The starting design is an antibody Fv, a pair of heavy and light variable domains, modelled against the mycobacterial lipoprotein LpqN.

Target sequence: MDDPKAPAVKIPVPAGWSTVDKDKLPDYAFEALVYGAPEFAADPPNVVALWSKLSGQVDPRKILELAPGELRNLPNYVPTNAGEAGTLGGHPSYTLGGTFVRGGATRSIAQTTIEVPAPDGLYVLQLNFDGPVAASQVLAAATDEIDRGTTITDPSSS

Starting design: VH: QVQLQESGPGLVKPSETLSLTCTVSGGSILNLIWSWIRQPPGKGLEWIGYINDFGRTDYNPSLKSRVTISVDTSKKQFSLKLSSVTAADTAVYYCARLELTVALHPRYIWGQGTMVTVSS VL: QSALTQPASVSGSPGQSITISCTGTSSDNGFFNLISWYQQHPGKAPKFMIYDVSERPSGVSNRFSGSKSGNTASLTISGLQAEDEADYYCSSLAAGGRLAFGGGTKLTVL

Backbone model:
Amino acid sequence: MDDPKAPAVKIPVPAGWSTVDKDKLPDYAFEALVYGAPEFAADPPNVVALWSKLSGQVDPRKILELAPGELRNLPNYVPTNAGEAGTLGGHPSYTLGGTFVRGGATRSIAQTTIEVPAPDGLYVLQLNFDGPVAASQVLAAATDEIDRGTTITDPSSS
Amino acid sequence: QVQLQESGPGLVKPSETLSLTCTVSGGSILNLIWSWIRQPPGKGLEWIGYINDFGRTDYNPSLKSRVTISVDTSKKQFSLKLSSVTAADTAVYYCARLELTVALHPRYIWGQGTMVTVSS
Amino acid sequence: QSALTQPASVSGSPGQSITISCTGTSSDNGFFNLISWYQQHPGKAPKFMIYDVSERPSGVSNRFSGSKSGNTASLTISGLQAEDEADYYCSSLAAGGRLAFGGGTKLTVL
């Protein structure tokens, strides 16, 4: 993450996963992981970590209320759970997941949204777990390990 | 649904600064990339540049010395300033927002476009 | 400036299939090298027809399909109709967030 005011985030790398080189990441993603199994080589299961920074007056409850809508707007989205509020790295979070259709194929998706307040605004971390539905168990295991092991060092915690 | 609306002067004198604002209504406020694209009459589309939520910008190298893009996320507005304009800068200017509903499937949502003519 | 190459024009008769090529895309299966196609009728804003190489947004006919092989992406229009007469642009969203456009292809329906 190149913004010195942004929270520092460390995401564990599960067995069988590897990080994408930082010079290959677009500015909207600060970390990406891919699963290296040969049977998924053409369409690897992946985790993409996105940061958003919201300046001005933003109601944090509105952010977590909006997170389900992003997934539910995917083509033919079918939830696998009702969604769950929680904490990640000591911060409020919301996790949900389901399946959707892309290119005629069913995909597995999960998203964890985390709010991290700072003096200069509200930082919102999204962890997106995506892959072919055949990889759903691999993705579920990675989601659990990453949600439990991710640490966030909040710049406003001083 | 997300809607984008460009606004600003339709006529700008040579050597002055072209200034446009894009107002965004509806849609997600997360994971946003805010872009300007232009199309001179009878020509193709040209990417001008973008700004993200953190204020990071990247510009088309051919325009970089004259372009500034800025954003105010609380007002859901972002702007383009293009300095020292000439007749070659006459174009339809579009704002666009990258919709990041899943990390691997970005797509742009486009404004209606606004014509800017550079003429004395 | 465009970094992608498209033919200046293509033509076809109603009911035929045509393909528009876009060369200069990344030849690897890069995680963030995403290909899109836009349709533009005269005086209108570009319409998003294909994203992520082959995905159609809601409301786009299944007569439009996209593919990629090596550094060439292709838009195929089957069952060609008079309303398909328009300019077509490919684009690539590369690592770093830069957006490249092709020079455009004019489709004429004979």

Binder residues carry the prefix H: or L: and are numbered sequentially along each chain, not by an antibody scheme; target residues have no prefix. All structures and changes in binding are predicted, not measured.

In CDR-H1, H:L30 lies across the strand residues S52, V124 and Q126. In CDR-H2, H:F54 rests against W51, K53 and Y123, and H:R56 forms a salt bridge with D27. The neighbouring Y28 is met by H:I33, H:L98, H:L100 and L:F32, while CDR-H3 extends towards L74, I109 and R102.

## Step 1: CDR-H3 and CDR-L1

The H:V102P + L:F32Y variant has a predicted affinity similar to that of the starting design. Proline exchanges the valine's contacts with L74 and I109 for the helical residues E70 and L71, and H:A103 gains F100 and a backbone hydrogen bond to R102. However, the tyrosine keeps only P26, losing L25 and Y28, and the salt bridge from L:D52 to R102 disappears. Gains and losses may cancel, and the starting design remains the working design.

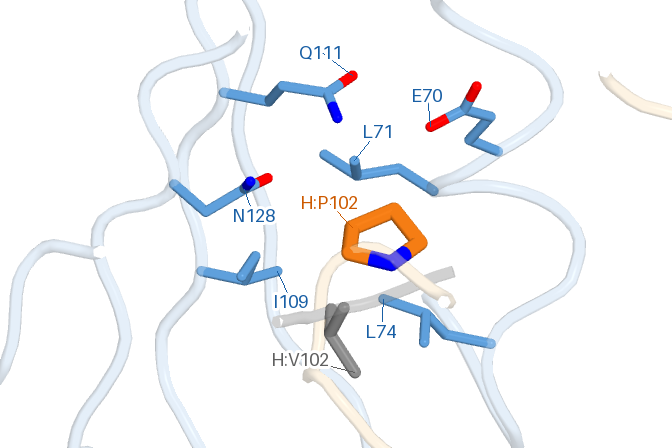
H:V102P near E70, L71, L74 and I109, with the old side chain gray, the new one orange and target residues blue. Throughout, dashed lines are the polar contacts of just the one model drawn; some don't hold up in repeat predictions, and the text doesn't count them.

## Step 2: CDR-H3 and the light-chain loops

Computed against the working design, H:V102P + L:L34Y + L:G97S is positive for binding. Proline again settles against E70 and L71. L:Y34 grazes Y28, where leucine had no lasting contact, and L:S97 extends the glycine's faint contact with P26 to D27 and Y28; H:L30 loses Q126. Proline may usefully stiffen CDR-H3, but it was also present in step 1, so the light-chain differences probably matter. All three replacements are carried forward.

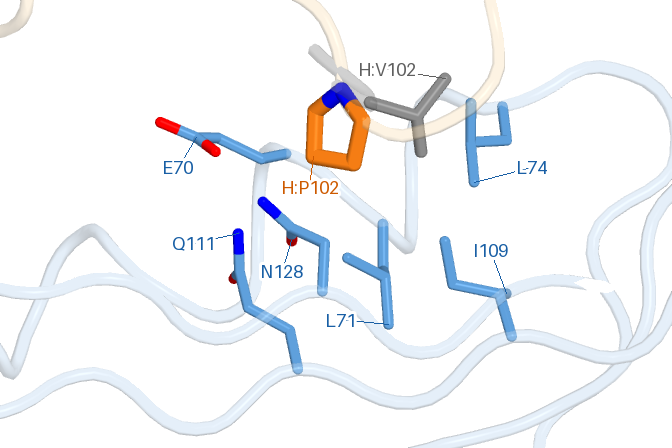
H:V102P among E70, L71, L74 and I109.

## Step 3: The three heavy-chain loops

For H:N31D + H:N52H + H:L100N, the computation gives much weaker binding. H:N31 hydrogen-bonds to S52 and Q126, whereas aspartate holds neither, and the adjacent H:L30 loses S52 and L54. H:N100 gives up the leucine's contact with Y28 and only skims E70. Closer contact between H:H52 and D27, with a few gains in CDR-H1, apparently cannot compensate. An acid near E70 may be unwelcome, and the set is dropped.

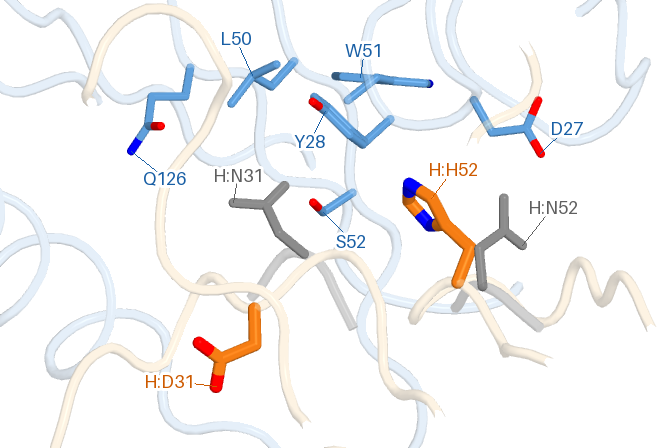
H:N31D and H:N52H with D27, Y28, S52 and Q126.

## Step 4: CDR-H1 and CDR-H2

H:L30I + H:I33L + H:D53V is predicted to be far worse. In the working design, H:L30 fits against S52, L54 and V124, H:I33 against Y28, and H:D53 hydrogen-bonds to the backbone of K53. Valine has no polar side chain for such a bond, and the other replacements shift the branch points of interface side chains. The variant cannot be placed reliably on the target, so the cause stays uncertain. None is retained.

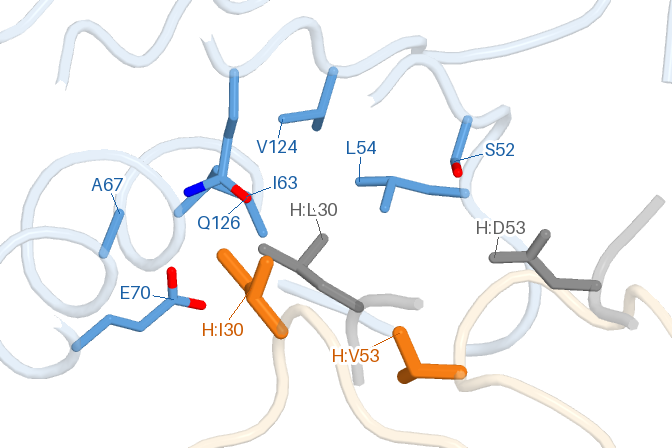
H:L30I and H:D53V near S52, L54 and V124.

## Step 5: Two acids and a tryptophan

Against the target, the H:I33D + H:L104E + L:F31W form is expected to perform far worse than the working design. The original residues contact Y28 (H:I33), L74, P75 and R102 (H:L104), and V34 (L:F31). No dependable arrangement emerges for the variant. Putting charges against largely nonpolar surfaces is plausibly costly, although the bulkier tryptophan may contribute. The working design stands.

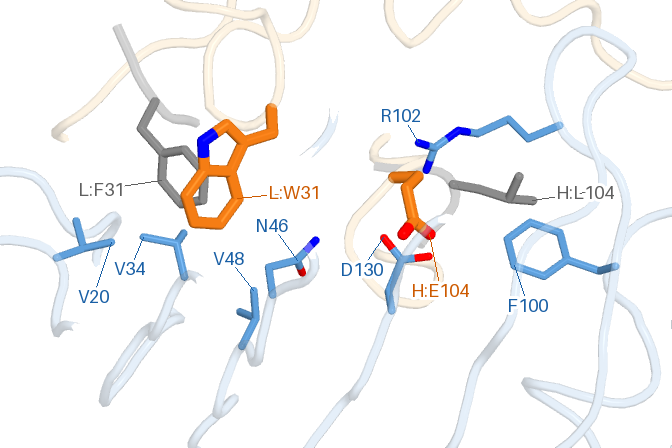
L:F31W and H:L104E near V34, V48, F100 and R102, with the variant laid onto the earlier design's pose.

## Step 6: H:H105 and L:F32

The H:H105D + L:F32L variant has a much lower predicted affinity. Aspartate turns the histidine's marginal contact with R102 into a salt bridge, and H:L104 gains V48. Yet L:F32 had been nestled among L25, P26, A32 and V48, and leucine keeps hold of none of them. Losing that broad nonpolar contact seems to outweigh an added ion pair. Both replacements are discarded.

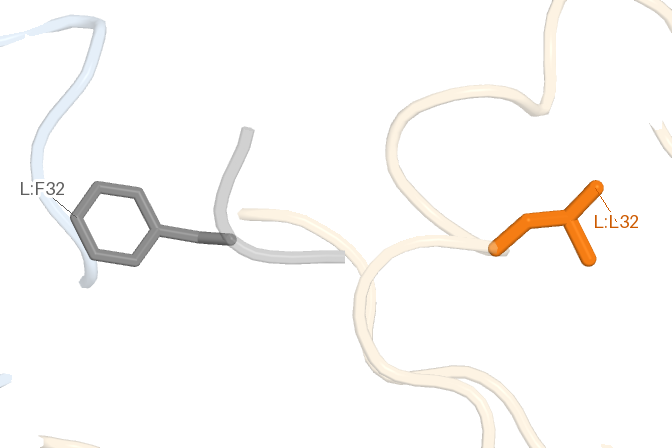
L:F32L, with the old binder laid onto the new pose and no target residue close enough to draw.

## Step 7: Two glutamines and an aspartate

Relative to the working design, H:N31Q + H:H105D + L:F31Q is computed to be negative for binding. H:Q31 preserves the backbone hydrogen bond to S52 but loses the side-chain bonds to S52 and Q126, and L:Q31 loses V34. H:D105 now only brushes R102, so its earlier salt bridge is not dependable. New contacts from H:L30 to Q126 and H:T73 to S55 appear insufficient, and nothing is kept.

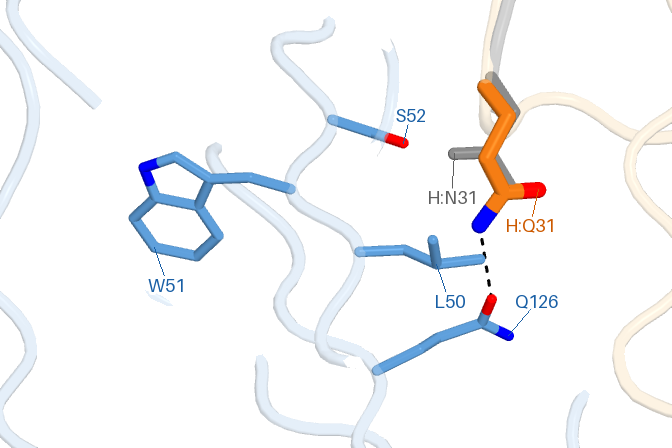
H:N31Q beside L50, W51, S52 and Q126.

## Step 8: Nonpolar residues in CDR-H1 and CDR-L1

The prediction for H:I29M + H:L30I + L:F32W is weaker binding. Methionine reaches L54 and I63 only loosely, where isoleucine sat firmly. H:I30 retains the leucine's partners and adds Q126. Tryptophan keeps A32 and V48 but trades L25 and P26 for V20. Although H:L104 gains V48 and L50, the result suggests that shape matters here beyond hydrophobicity. The working design is unchanged.

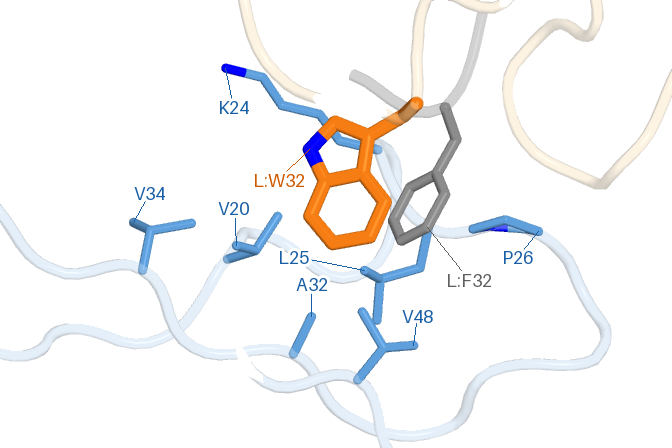
L:F32W among V20, L25, P26, A32 and V48.

## Step 9: CDR-H1 and H:R56

H:I29V + H:L30I + H:R56S is judged far worse in the prediction. The shorter H:V29 retains L54 but no longer reaches I63, and H:I30 loses V124. Serine forfeits the arginine's light contacts with M1, D2 and D27. Thinner nonpolar packing, and the removal of a positive charge near two acids, could each contribute. The set is not adopted.

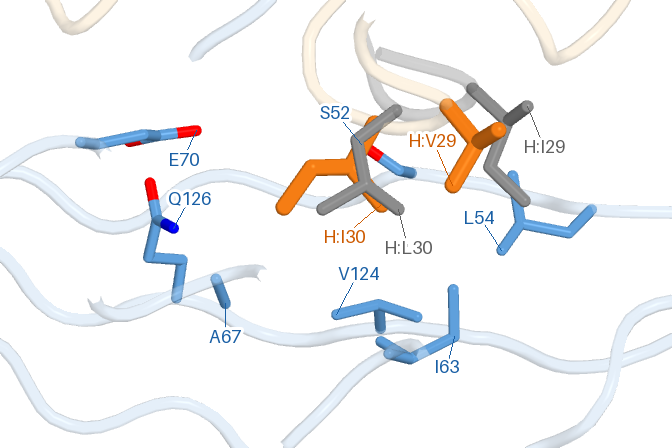
H:L30I and H:I29V near S52, L54, I63 and V124.

## Step 10: H:N31 and the middle of CDR-H3

The H:N31I + H:P102A + H:A103W form is modelled as binding far less well than the working design. Isoleucine contacts Y28, L50 and S52 but loses the asparagine's hydrogen bonds, and H:L30 slips from S52 and L54. H:A102 meets L74 instead of E70 and L71. Tryptophan reaches N128 but abandons the alanine's contacts with F100 and D130 and its backbone bond to R102, suggesting that it is too large for that position. All three are set aside.

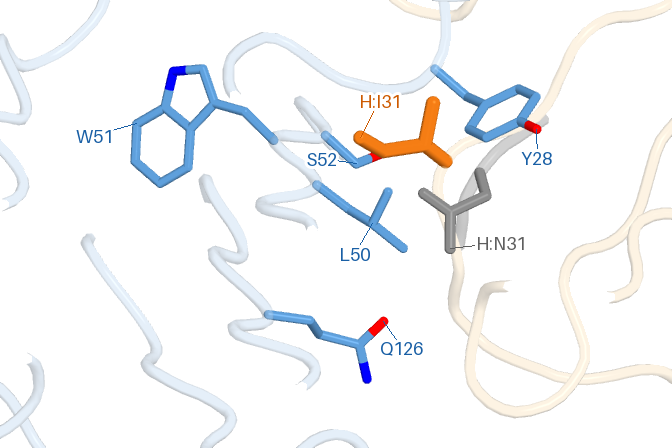
H:N31I with Y28, L50, S52 and Q126.

## Step 11: Two glutamates and a tyrosine

The H:F54E + H:P102E + L:F32Y variant has a far lower predicted affinity. Its placement is too uncertain for new contacts to be read. Glutamate is chemically a poor substitute for the H:F54 ring, which spans M1, W51, S52, K53 and Y123, and H:E102 introduces an acid where proline met the acidic E70. L:F32Y appeared in step 1 without a net penalty, making the glutamates the likelier cause. None goes forward.

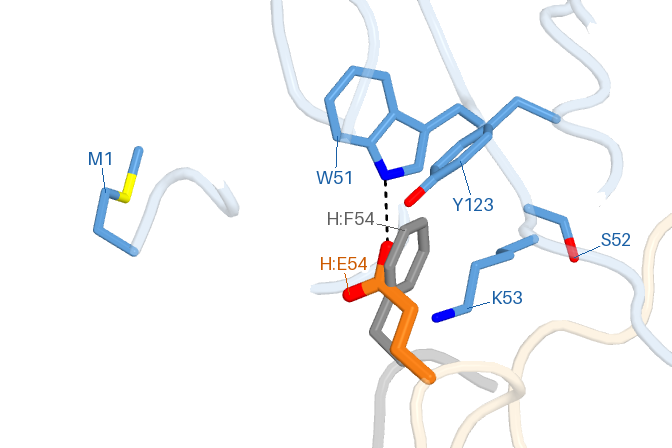
H:F54E beside M1, W51, S52, K53 and Y123.

## Step 12: H:N31 and H:W34

Compared with the working design, H:N31R + H:W34Y is computed to favour binding. Arginine keeps the backbone bond to S52 and a hydrogen bond to Q126. It gives up the side-chain bond to S52, but lies along L50 and forms a salt bridge with E70, a combination that aspartate, glutamine and isoleucine did not offer. H:D53 also gains S52. Neither tryptophan nor tyrosine at H:34 holds a target contact, so arginine is the likelier source of the gain, though it is not tested alone. Both join the working design.

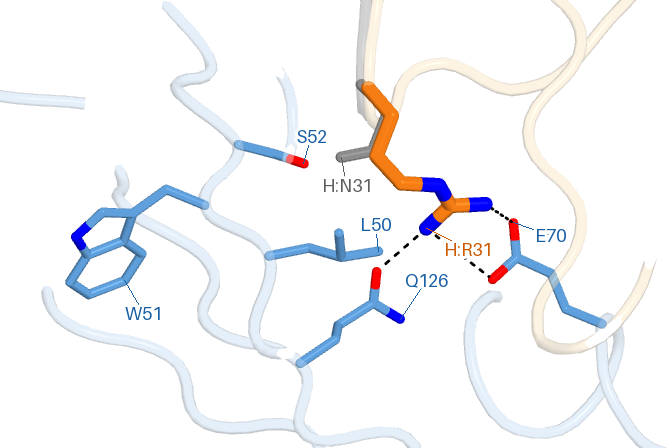
H:N31R with L50, S52, E70 and Q126.

## Step 13: H:R56 and H:A103

For H:R56G + H:A103S, weaker binding is predicted. In the current working design H:R56 forms a salt bridge with D27, which glycine removes. Serine keeps F100 and hydrogen-bonds to R102 and D130, but loses the alanine's contact with I109. These polar contacts apparently do not repay the losses, and the pair is left out.

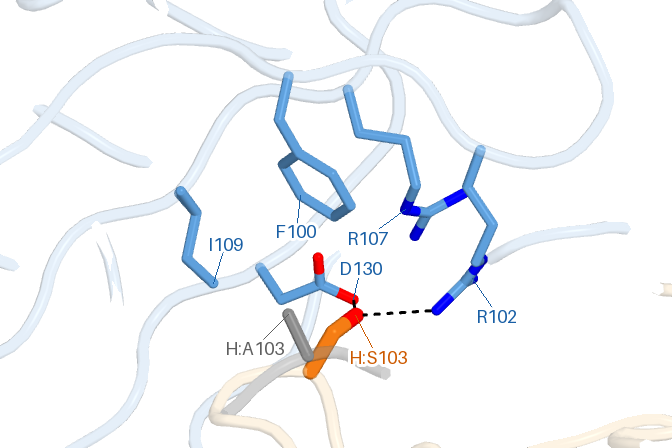
H:A103S among F100, R102, I109 and D130.

## Step 14: H:R31, H:L104 and L:Y34

H:R31I + H:L104H + L:Y34A is predicted to be worse. Isoleucine keeps L50 and the backbone bond to S52 and adds Y28, but cannot bond to E70 or Q126. Histidine leaves the leucine's site at L74, P75 and R102 for V48, and L:A34 loses the slight contact with Y28. H:I29 also loses L54, while L:F31 gains V34. The result is consistent with a role for the arginine's polar end, and the working design is retained.

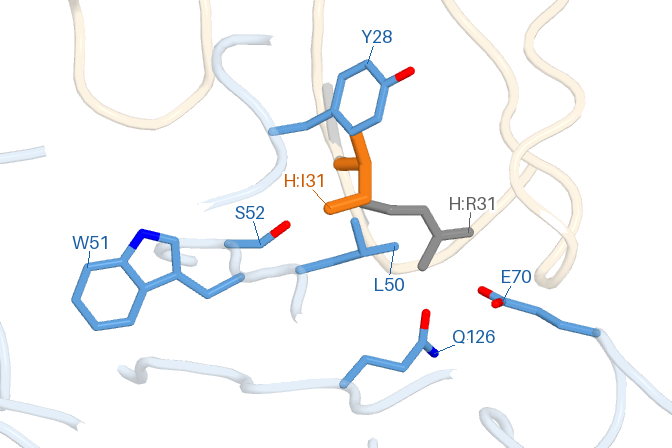
H:R31I with Y28, L50, S52, E70 and Q126.

## The final design and the target's preferences

The best design is that of step 12, carrying H:N31R + H:W34Y + H:V102P + L:L34Y + L:G97S. It is predicted to bind far better than the starting design, with a confidently modelled interface.

Final design: VH: QVQLQESGPGLVKPSETLSLTCTVSGGSILRLIYSWIRQPPGKGLEWIGYINDFGRTDYNPSLKSRVTISVDTSKKQFSLKLSSVTAADTAVYYCARLELTPALHPRYIWGQGTMVTVSS VL: QSALTQPASVSGSPGQSITISCTGTSSDNGFFNYISWYQQHPGKAPKFMIYDVSERPSGVSNRFSGSKSGNTASLTISGLQAEDEADYYCSSLAAGSRLAFGGGTKLTVL

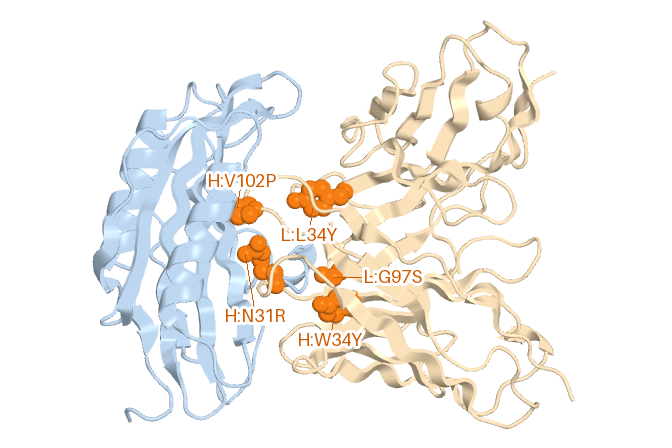
The final complex, with the target pale blue, the binder pale orange and side chains that differ from the start as orange spheres.

Because replacements always came in groups, preferences at single positions are inferences. The predictions favour closely fitted nonpolar side chains: H:I29 and H:L30 around L54, I63 and V124; H:F54 against W51 and Y123; H:I33 and H:L100 against Y28; and L:F32 among L25, P26, A32 and V48. In CDR-H3, they favour compact H:P102 and H:A103, followed by H:L104 against L74 and P75.

Among polar contacts, the predictions favour long, basic side chains facing the target's acids, with H:R31 reaching E70 and Q126 and H:R56 pairing with D27. They disfavour removing those arginines, placing acids at nonpolar contacts, enlarging H:A103 and reshaping the fitted hydrophobic residues, even where the variant gains a hydrogen bond or salt bridge.